# Designing a nanobody against a bacterial Crp/Fnr family transcriptional regulator

Target sequence: MTTITVKKGEIIQHSGTLNSKIYHVKSGLLRGYTIDKKGKEHIFIFAPENWTIADSNPPEIPCELFIDALEDSTVIVMQKNVDDEKDNVKPIIKRLAVLQKRVIMLMSYSAKERYQHFIETYPNILQRVPQKMIASYLGITPEALSTIKNQK

Starting nanobody: QVQLQESGGGLEQPGGSLRLSCATSGVFSGPLLLGWYRQAPGKQRELVATFVLGSTKYYADFVEGRFTISRDNAKNTVYLQMNGLRPEDTAVYYCHALVSPDGGFRFDEYWGQGTQVTVSS

Co-folded model of the target and the binder:
Amino acid sequence: MTTITVKKGEIIQHSGTLNSKIYHVKSGLLRGYTIDKKGKEHIFIFAPENWTIADSNPPEIPCELFIDALEDSTVIVMQKNVDDEKDNVKPIIKRLAVLQKRVIMLMSYSAKERYQHFIETYPNILQRVPQKMIASYLGITPEALSTIKNQK
Amino acid sequence: QVQLQESGGGLEQPGGSLRLSCATSGVFSGPLLLGWYRQAPGKQRELVATFVLGSTKYYADFVEGRFTISRDNAKNTVYLQMNGLRPEDTAVYYCHALVSPDGGFRFDEYWGQGTQVTVSS
């Protein structure tokens, strides 16, 4: 376990690498994302203060996510350990429920409902994240997002 | 509510031993960190020893093999066995947990009130 400082814009996990870590945010803001064949970024998750972000693959399997810093950040880095997984069934079930809700959001919510879900999920990052990244997270266009924000 | 309560601090001689206990209570599942920090007068709070992801143990370099962290899950208690005590170990020792209150991706820090350890010079 170690604590590191990460500069804004620094990538701390490259997709396809082995030995992926667990990251807990003490200060700052991370994101997890993928890059498609056209080079477009697709935001999977934001990790503000007190959030933990990790690729779901074990250390021996190449990770799927890029992880970078949207702000200068202080991050606790922890090694994944196989023995730790056998005591974590309840947290895993809870995380599955969170991911299921995100999938349902992307399948069936209106753009306005998706935006409300974002505000509820991340109450403190609206002003800290570029609008195009919020739109990517919500699976809507930046124009649709701007329209929804102005209707309030 | 997660609660942490330390005990076992006191006054010791150099080379002596103390065992600190931390009783944990409340909704407490799957901590990322569970262990001990200390704060000496005029210094920043610093990590002493912690469990990482439930079973892996981590010790700060200054421990130099003198302290042992352990836990009893049946009693919801984590221990710090402190041997070979030195005057520089004089500090308030805090139980610390990093745990998700709802099992999601957010993990909050929880601290005990602290227990004083004093090692006479």

The site on the regulator spans strands (I22, H24, K26, N50 to T52, M78), a helix (P91, K94, R95, V98), the N-terminal M1 and the loop around N81. The nanobody meets it with all three binding loops, CDR1, CDR2 and CDR3. Numbering is sequential along each chain and follows no antibody scheme.

Every complex here is a computed model, and every binding outcome is a prediction drawn from it, not a measurement. Each step makes two replacements in the running best, and they carry forward only if the pair improves on it.

## Step 1: G54P/E109L

Q: Binder G54 in CDR2 grazes target D84, and binder E109 in CDR3 forms a salt bridge with target K26. What happens with proline at 54 and leucine at 109?

A: The calculation strongly disfavors the pair, and the starting design stays. The variant cannot be placed reliably on the target. Leucine cannot keep the salt bridge, and proline may forbid a turn that glycine allows, so either could be responsible.

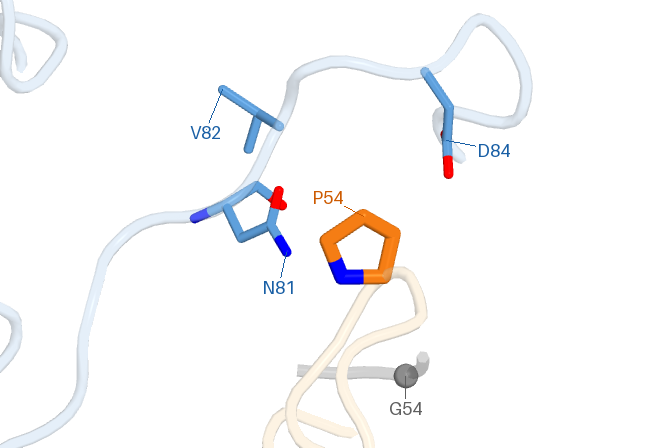
G54P near target N81, V82 and D84, with the old side chain gray, the new one orange and target residues blue. Each close-up shows one of several predicted models, with close polar atoms joined by dashes; the text goes by what most predictions agree on, which may be fewer bonds.

## Step 2: P101E/F105G

Q: In CDR3, P101 has no lasting contact, while F105 lies against target I45, W51, R95, V98 and L99 and pairs its backbone with target T52. How do glutamate at 101 and glycine at 105 fare?

A: This design is superior by the score and becomes the running best. G105 keeps the backbone hydrogen bond to target T52, and the backbones of binder E101 and G103 now bond to target K94 and R95, respectively. The loop may settle against the helix well enough to offset the lost ring, though neither replacement can be credited alone.

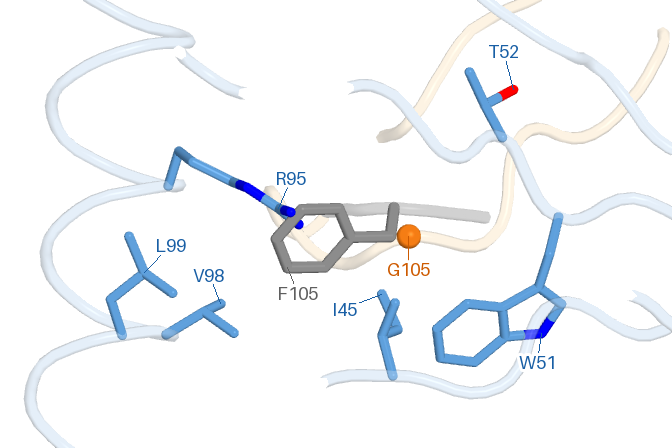
F105G among target I45, W51, T52, R95, V98 and L99.

## Step 3: V52D/R106L

Q: Binder V52 in CDR2 rests on target M78, and R106 in CDR3 lies along target W51. What do aspartate at 52 and leucine at 106 do?

A: They are expected to hurt greatly and are dropped. L106 still covers target W51 and also meets N50, but D52 only brushes target M78 and Q79. A charge beside the hydrophobic methionine is a plausible cost.

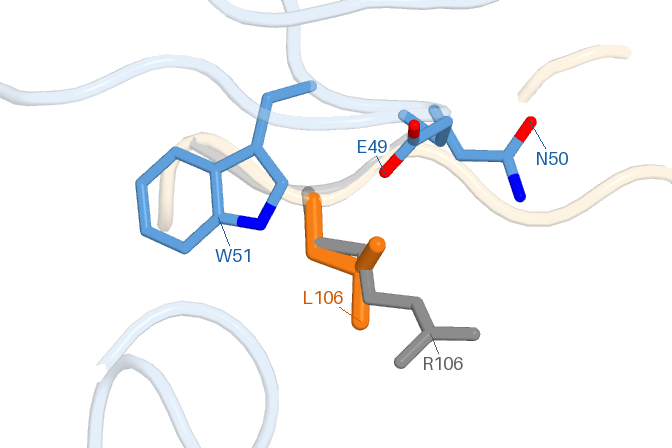
R106L beside target E49, N50 and W51.

## Step 4: G30F/R106V

Q: G30 in CDR1 skims target N88 and P91, and binder R106 leans on target W51. What if they become phenylalanine and valine?

A: The variant is far inferior by the score and is set aside. No dependable complex emerges, so the cause is uncertain. The ring may crowd CDR1, or short valine may cover the tryptophan less well than arginine's long side chain.

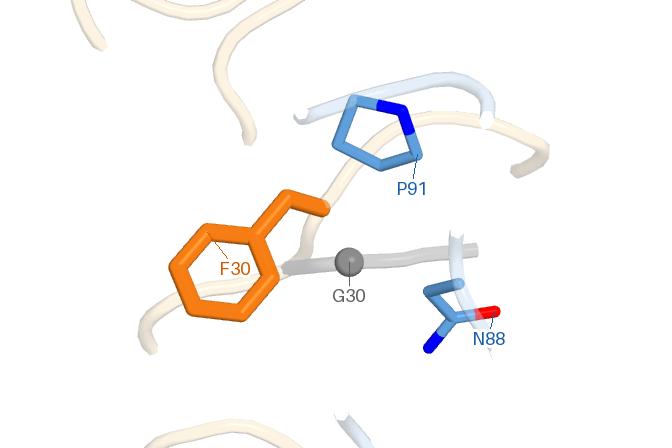
G30F with target N88 and P91.

## Step 5: G104A/R106E

Q: G104 in CDR3 lightly touches target R95 and V98, while binder R106 sits on target W51. How does adding a methyl group at 104 and reversing the charge at 106 turn out?

A: The result is expected to be a weaker binder and is not kept. A104 remains a marginal contact, E106 lies against target N50 and W51, and binder L53 loses its contact with target K80. The local contacts do not explain the decline.

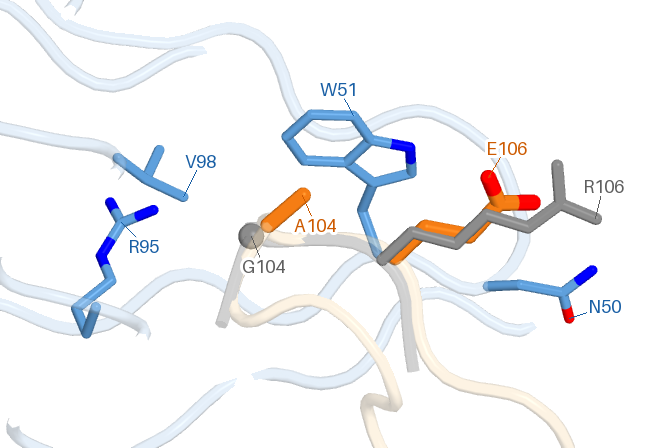
G104A/R106E with target N50, W51, R95 and V98.

## Step 6: L33A/S55T

Q: L33 in CDR1 nestles against target M1 and M78, and S55 in CDR2 hydrogen-bonds to target N81 and D84. What follows from alanine at 33 and threonine at 55?

A: The calculation disfavors this pair, so the running best stands. A33 has no steady contact, T55 trades the serine's hydrogen bonds for packing against target E85, and binder L53 leaves target K80. Both the uncovered methionines and the lost bonds could contribute.

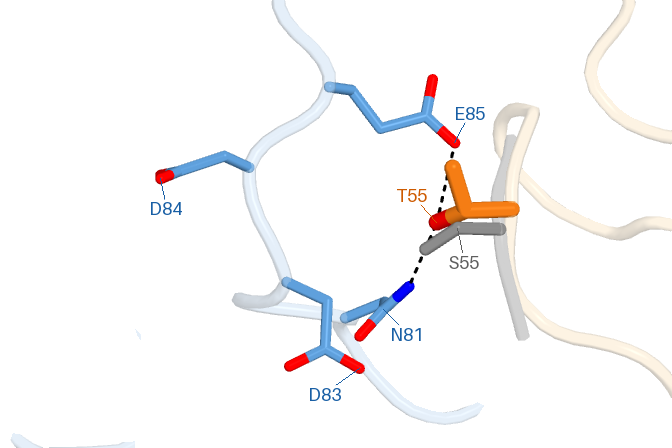
S55T beside target N81, D83, D84 and E85.

## Step 7: L53N/R106P

Q: L53 in CDR2 contacts target I22, K80 and N81, and binder R106 contacts target W51. How do asparagine and proline compare in their places?

A: By the score they are much inferior, and both are discarded. N53 retains only target I22. P106 still meets target W51, but neighboring binder G105 loses its backbone bond to target T52, suggesting that proline distorts the pairing between CDR3 and the target strand.

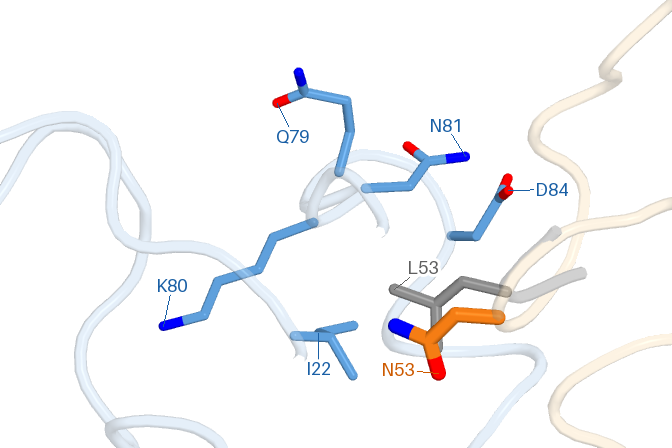
L53N with target I22, Q79, K80, N81 and D84.

## Step 8: L32E/L98E

Q: L32 in CDR1 presses against target T52 and M78, and L98 in CDR3 against target H24. What happens when both leucines become glutamate?

A: A far weaker binder is expected, so the leucines stay. The model finds no trustworthy binding arrangement. Burying a carboxylate means stripping away its water, a cost that one or both of these spots probably cannot repay.

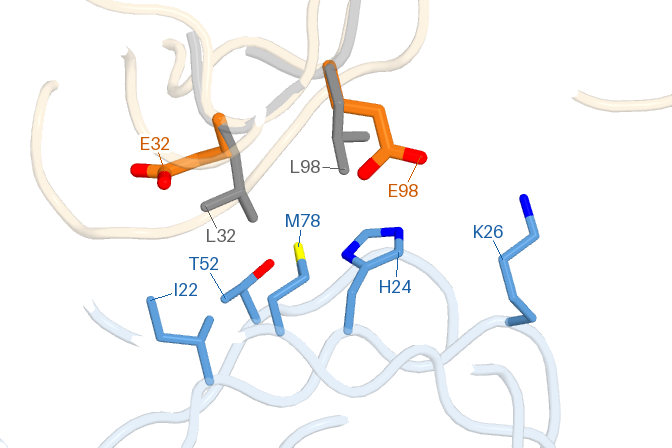
L32E/L98E laid onto the earlier design's pose, with target I22, H24, K26, T52 and M78.

## Step 9: L33I/V52P

Q: Binder L33 touches target M1 and M78, and binder V52 shares the latter. Isoleucine at 33 and proline at 52 keep both positions nonpolar, so how does the design respond?

A: It is heavily disfavored by the calculation and goes no further. Its placement is too uncertain to read contacts from. Shape may matter as well as hydrophobicity, since isoleucine branches closer to the backbone and proline removes a backbone hydrogen-bond donor.

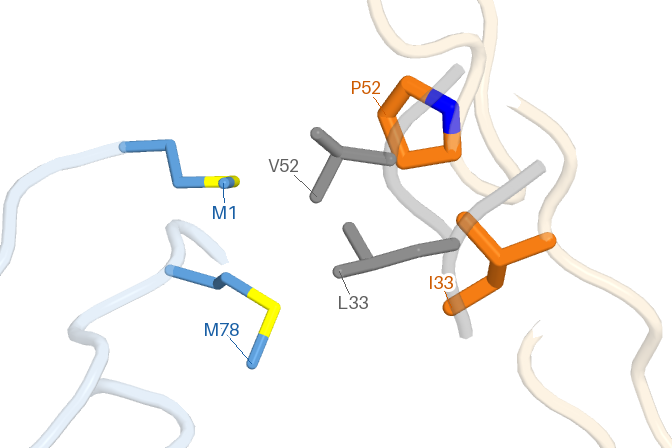
L33I/V52P overlaid on the earlier design's pose, beside target M1 and M78.

## Step 10: L53D/Y58E

Q: In CDR2, L53 lies against target I22, K80 and N81, and Y58 against target M1. What comes of making both acidic?

A: The pair is expected to help, and it joins P101E/F105G in the running best. D53 still touches target I22, forms hydrogen bonds with target N81 and makes a salt bridge to target K86. E58 bonds to the backbone of target M1, which binder framework residue L47 now also contacts. Binder S55 gives up its bonds to target D84.

These acids probably suit their positions because each finds a polar partner, although their separate contributions are unknown.

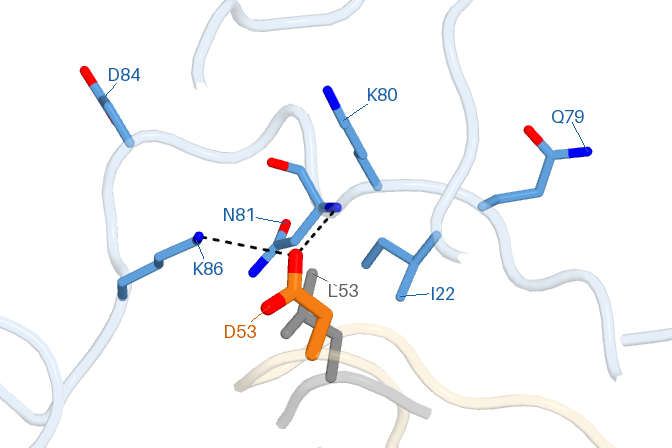
L53D among target I22, Q79, K80, N81, D84 and K86.

## Step 11: S29R/G54T

Q: S29 in CDR1 sits against target K90, and binder G54 now just reaches target N81. What is the effect of arginine at 29 and threonine at 54?

A: The calculation disfavors them by a wide margin, and neither is retained. No clear binding geometry results. Arginine might be repelled by the lysine, or branched threonine might strain a turn that needs glycine, as proline may have in step 1.

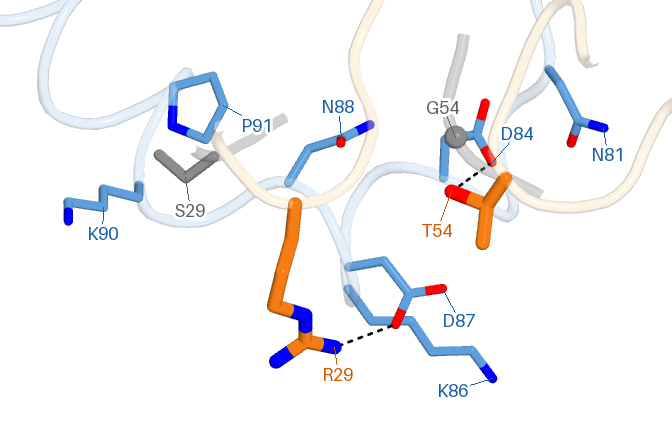
S29R/G54T with target residues including N81, K86, N88 and K90.

## Step 12: L98F/R106S

Q: Binder L98 rests against target H24, and binder R106 against target W51. How does a larger phenylalanine at 98 combine with a smaller serine at 106?

A: The combination is expected to hurt badly and is left behind. With no reliable complex to inspect, crowding at the histidine and reduced cover of the tryptophan are only possible explanations.

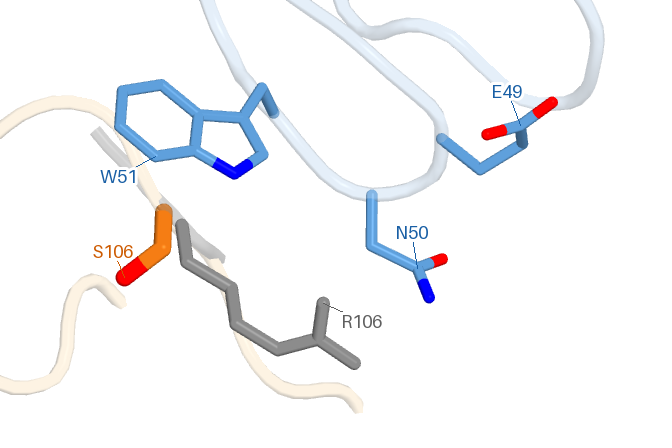
R106S laid onto the earlier design's pose, near target E49, N50 and W51.

## Step 13: R106D/E109R

Q: Binder R106 runs alongside target W51, and binder E109 pairs with target K26. What if both charges are reversed?

A: This variant is greatly inferior by the score, so the original charges remain. Its position on the target is unresolved. Arginine at 109 would face a lysine, probably turning attraction into repulsion, and the short aspartate may add a packing loss.

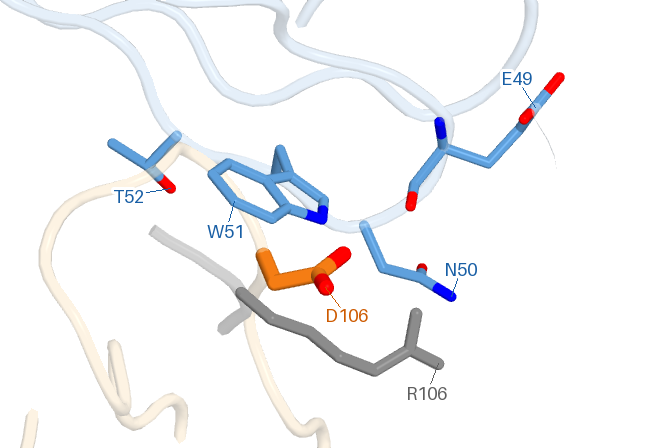
R106D superimposed on the earlier design's pose, with target E49, N50, W51 and T52.

## Step 14: V52F/E109M

Q: Binder V52 abuts target M78, and binder E109 holds its salt bridge to target K26. How do phenylalanine and methionine serve instead?

A: They are expected to give a much weaker binder and are not adopted. The modeled complex is unreliable. Methionine has no charge to offer the lysine, and the ring may be too large for valine's space.

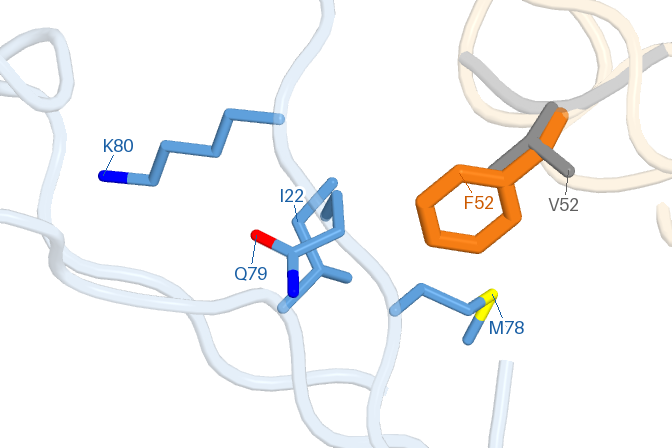
V52F near target I22, M78, Q79 and K80.

## Step 15: F28N/V99L

Q: Neither F28 in CDR1 nor V99 in CDR3 touches the target consistently. What happens with asparagine at 28 and leucine at 99?

A: The calculation favors this design, making it the running best. N28 just grazes target P91, and binder L99 still has no steady contact, so the interface does not explain the gain. An effect on the nanobody's own loop shapes is possible.

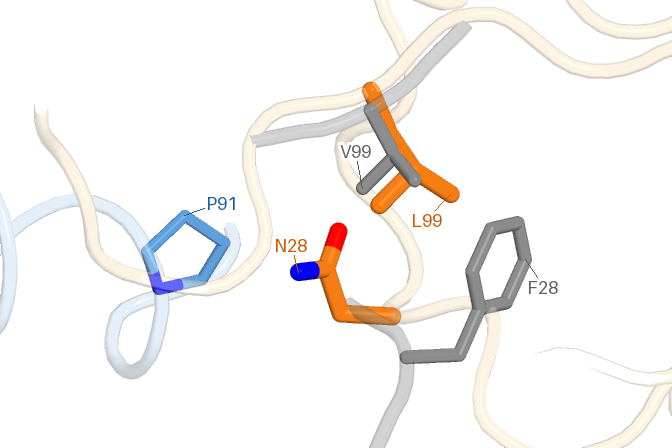
F28N/V99L with target P91.

## Step 16: L33F/E58I

Q: Binder L33 fits against target M1 and M78, while binder E58 touches target M1 and bonds to its backbone. What do phenylalanine at 33 and isoleucine at 58 bring?

A: The pair is markedly inferior by the score and is dropped. No convincing placement is found. Isoleucine's side chain cannot make glutamate's hydrogen bond, and phenylalanine may fit the methionines less well than leucine does.

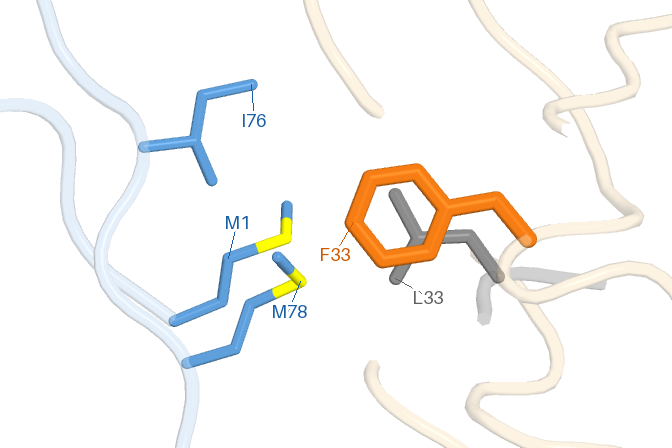
L33F beside target M1, I76 and M78.

## Step 17: P31V/T56S

Q: P31 in CDR1 has no stable contact, and T56 in CDR2 brushes target N81. How do valine at 31 and serine at 56 compare?

A: The two designs are about level by the score, and the running best is unchanged. V31 also lacks a steady contact, S56 settles against target N81, and binder S29 gains a hydrogen bond to target K94. Added contacts evidently need not improve a prediction.

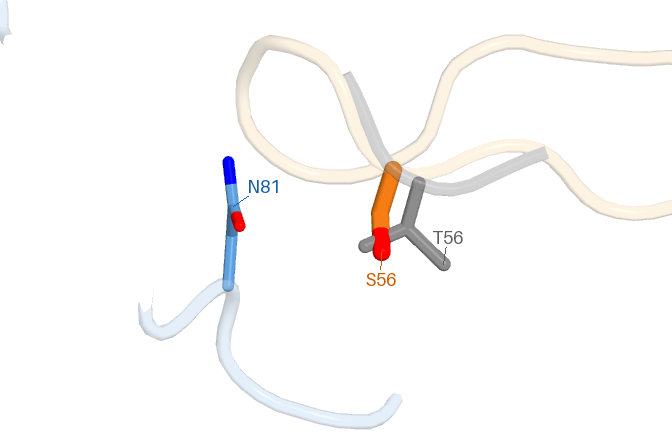
T56S next to target N81.

## Step 18: L98Y/E101Q

Q: Binder L98 leans on target H24, and the backbone of binder E101 bonds to target K94. What results from tyrosine at 98 and glutamine at 101?

A: These replacements are strongly disfavored by the calculation and are not kept. Y98 packs against target H24 and hydrogen-bonds to it, Q101 keeps the backbone bond, and binder R106 loses a contact with target N50. The bulky ring may shift CDR3, but these small changes hardly account for so large a drop.

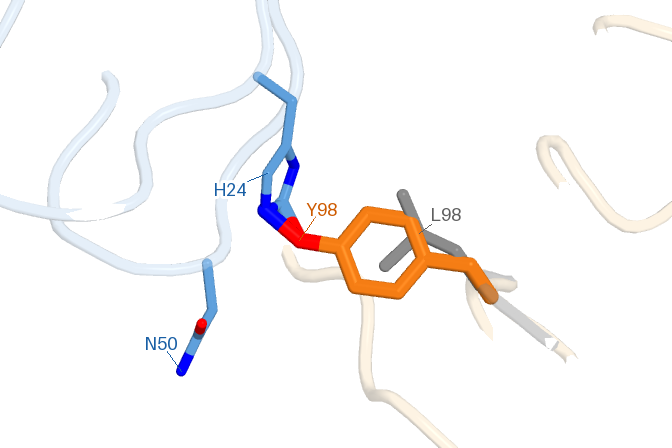
L98Y with target H24 and N50.

## The final design: F28N/L53D/Y58E/V99L/P101E/F105G

The overall best is the design from step 15, which also carries the replacements from steps 2 and 10. It is expected to be a far stronger binder than the starting nanobody, and its interface is modeled with confidence.

Final sequence: QVQLQESGGGLEQPGGSLRLSCATSGVNSGPLLLGWYRQAPGKQRELVATFVDGSTKEYADFVEGRFTISRDNAKNTVYLQMNGLRPEDTAVYYCHALLSEDGGGRFDEYWGQGTQVTVSS

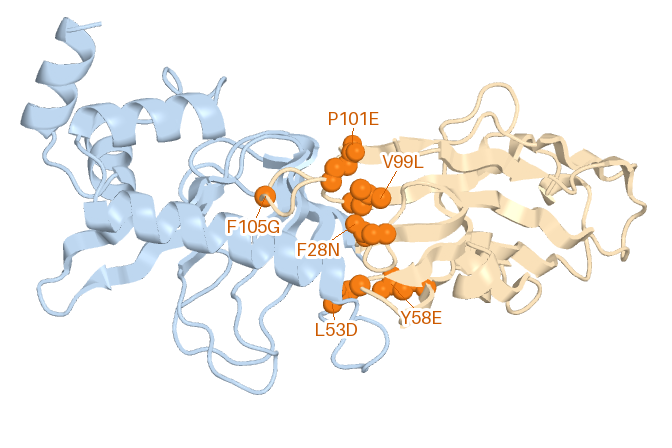
The whole final complex, with the target pale blue, the binder pale orange and side chains that differ from the start as orange spheres.

## What this target wants from a binder

Because replacements always come in pairs, preferences at single positions are inferences.

The predictions favor a center of medium-sized aliphatic side chains. Binder L32, L33 and V52 gather around target M78, binder L33 and L47 cover target M1, and binder L98 meets target H24.

Around that center, they favor polar groups with definite partners: binder D53 with target N81 and K86, binder S55 with target N81, binder E58 with the backbone of target M1, and binder E109 with target K26.

In CDR3, the favored designs rely on the backbone. Binder G105 and F107 pair with target T52 and N50, and binder E101 bonds to target K94. Position 105 needs no aromatic ring. Arginine is the safest choice at 106, along target W51, though nothing shows that its charge is the reason.

The predictions argue against charged or aromatic residues at binder 52 and 98, a charge at 32, reshaping L33 and removing the acid at 109. They also disfavor designs that replace binder G54 or put proline at 52 or 106.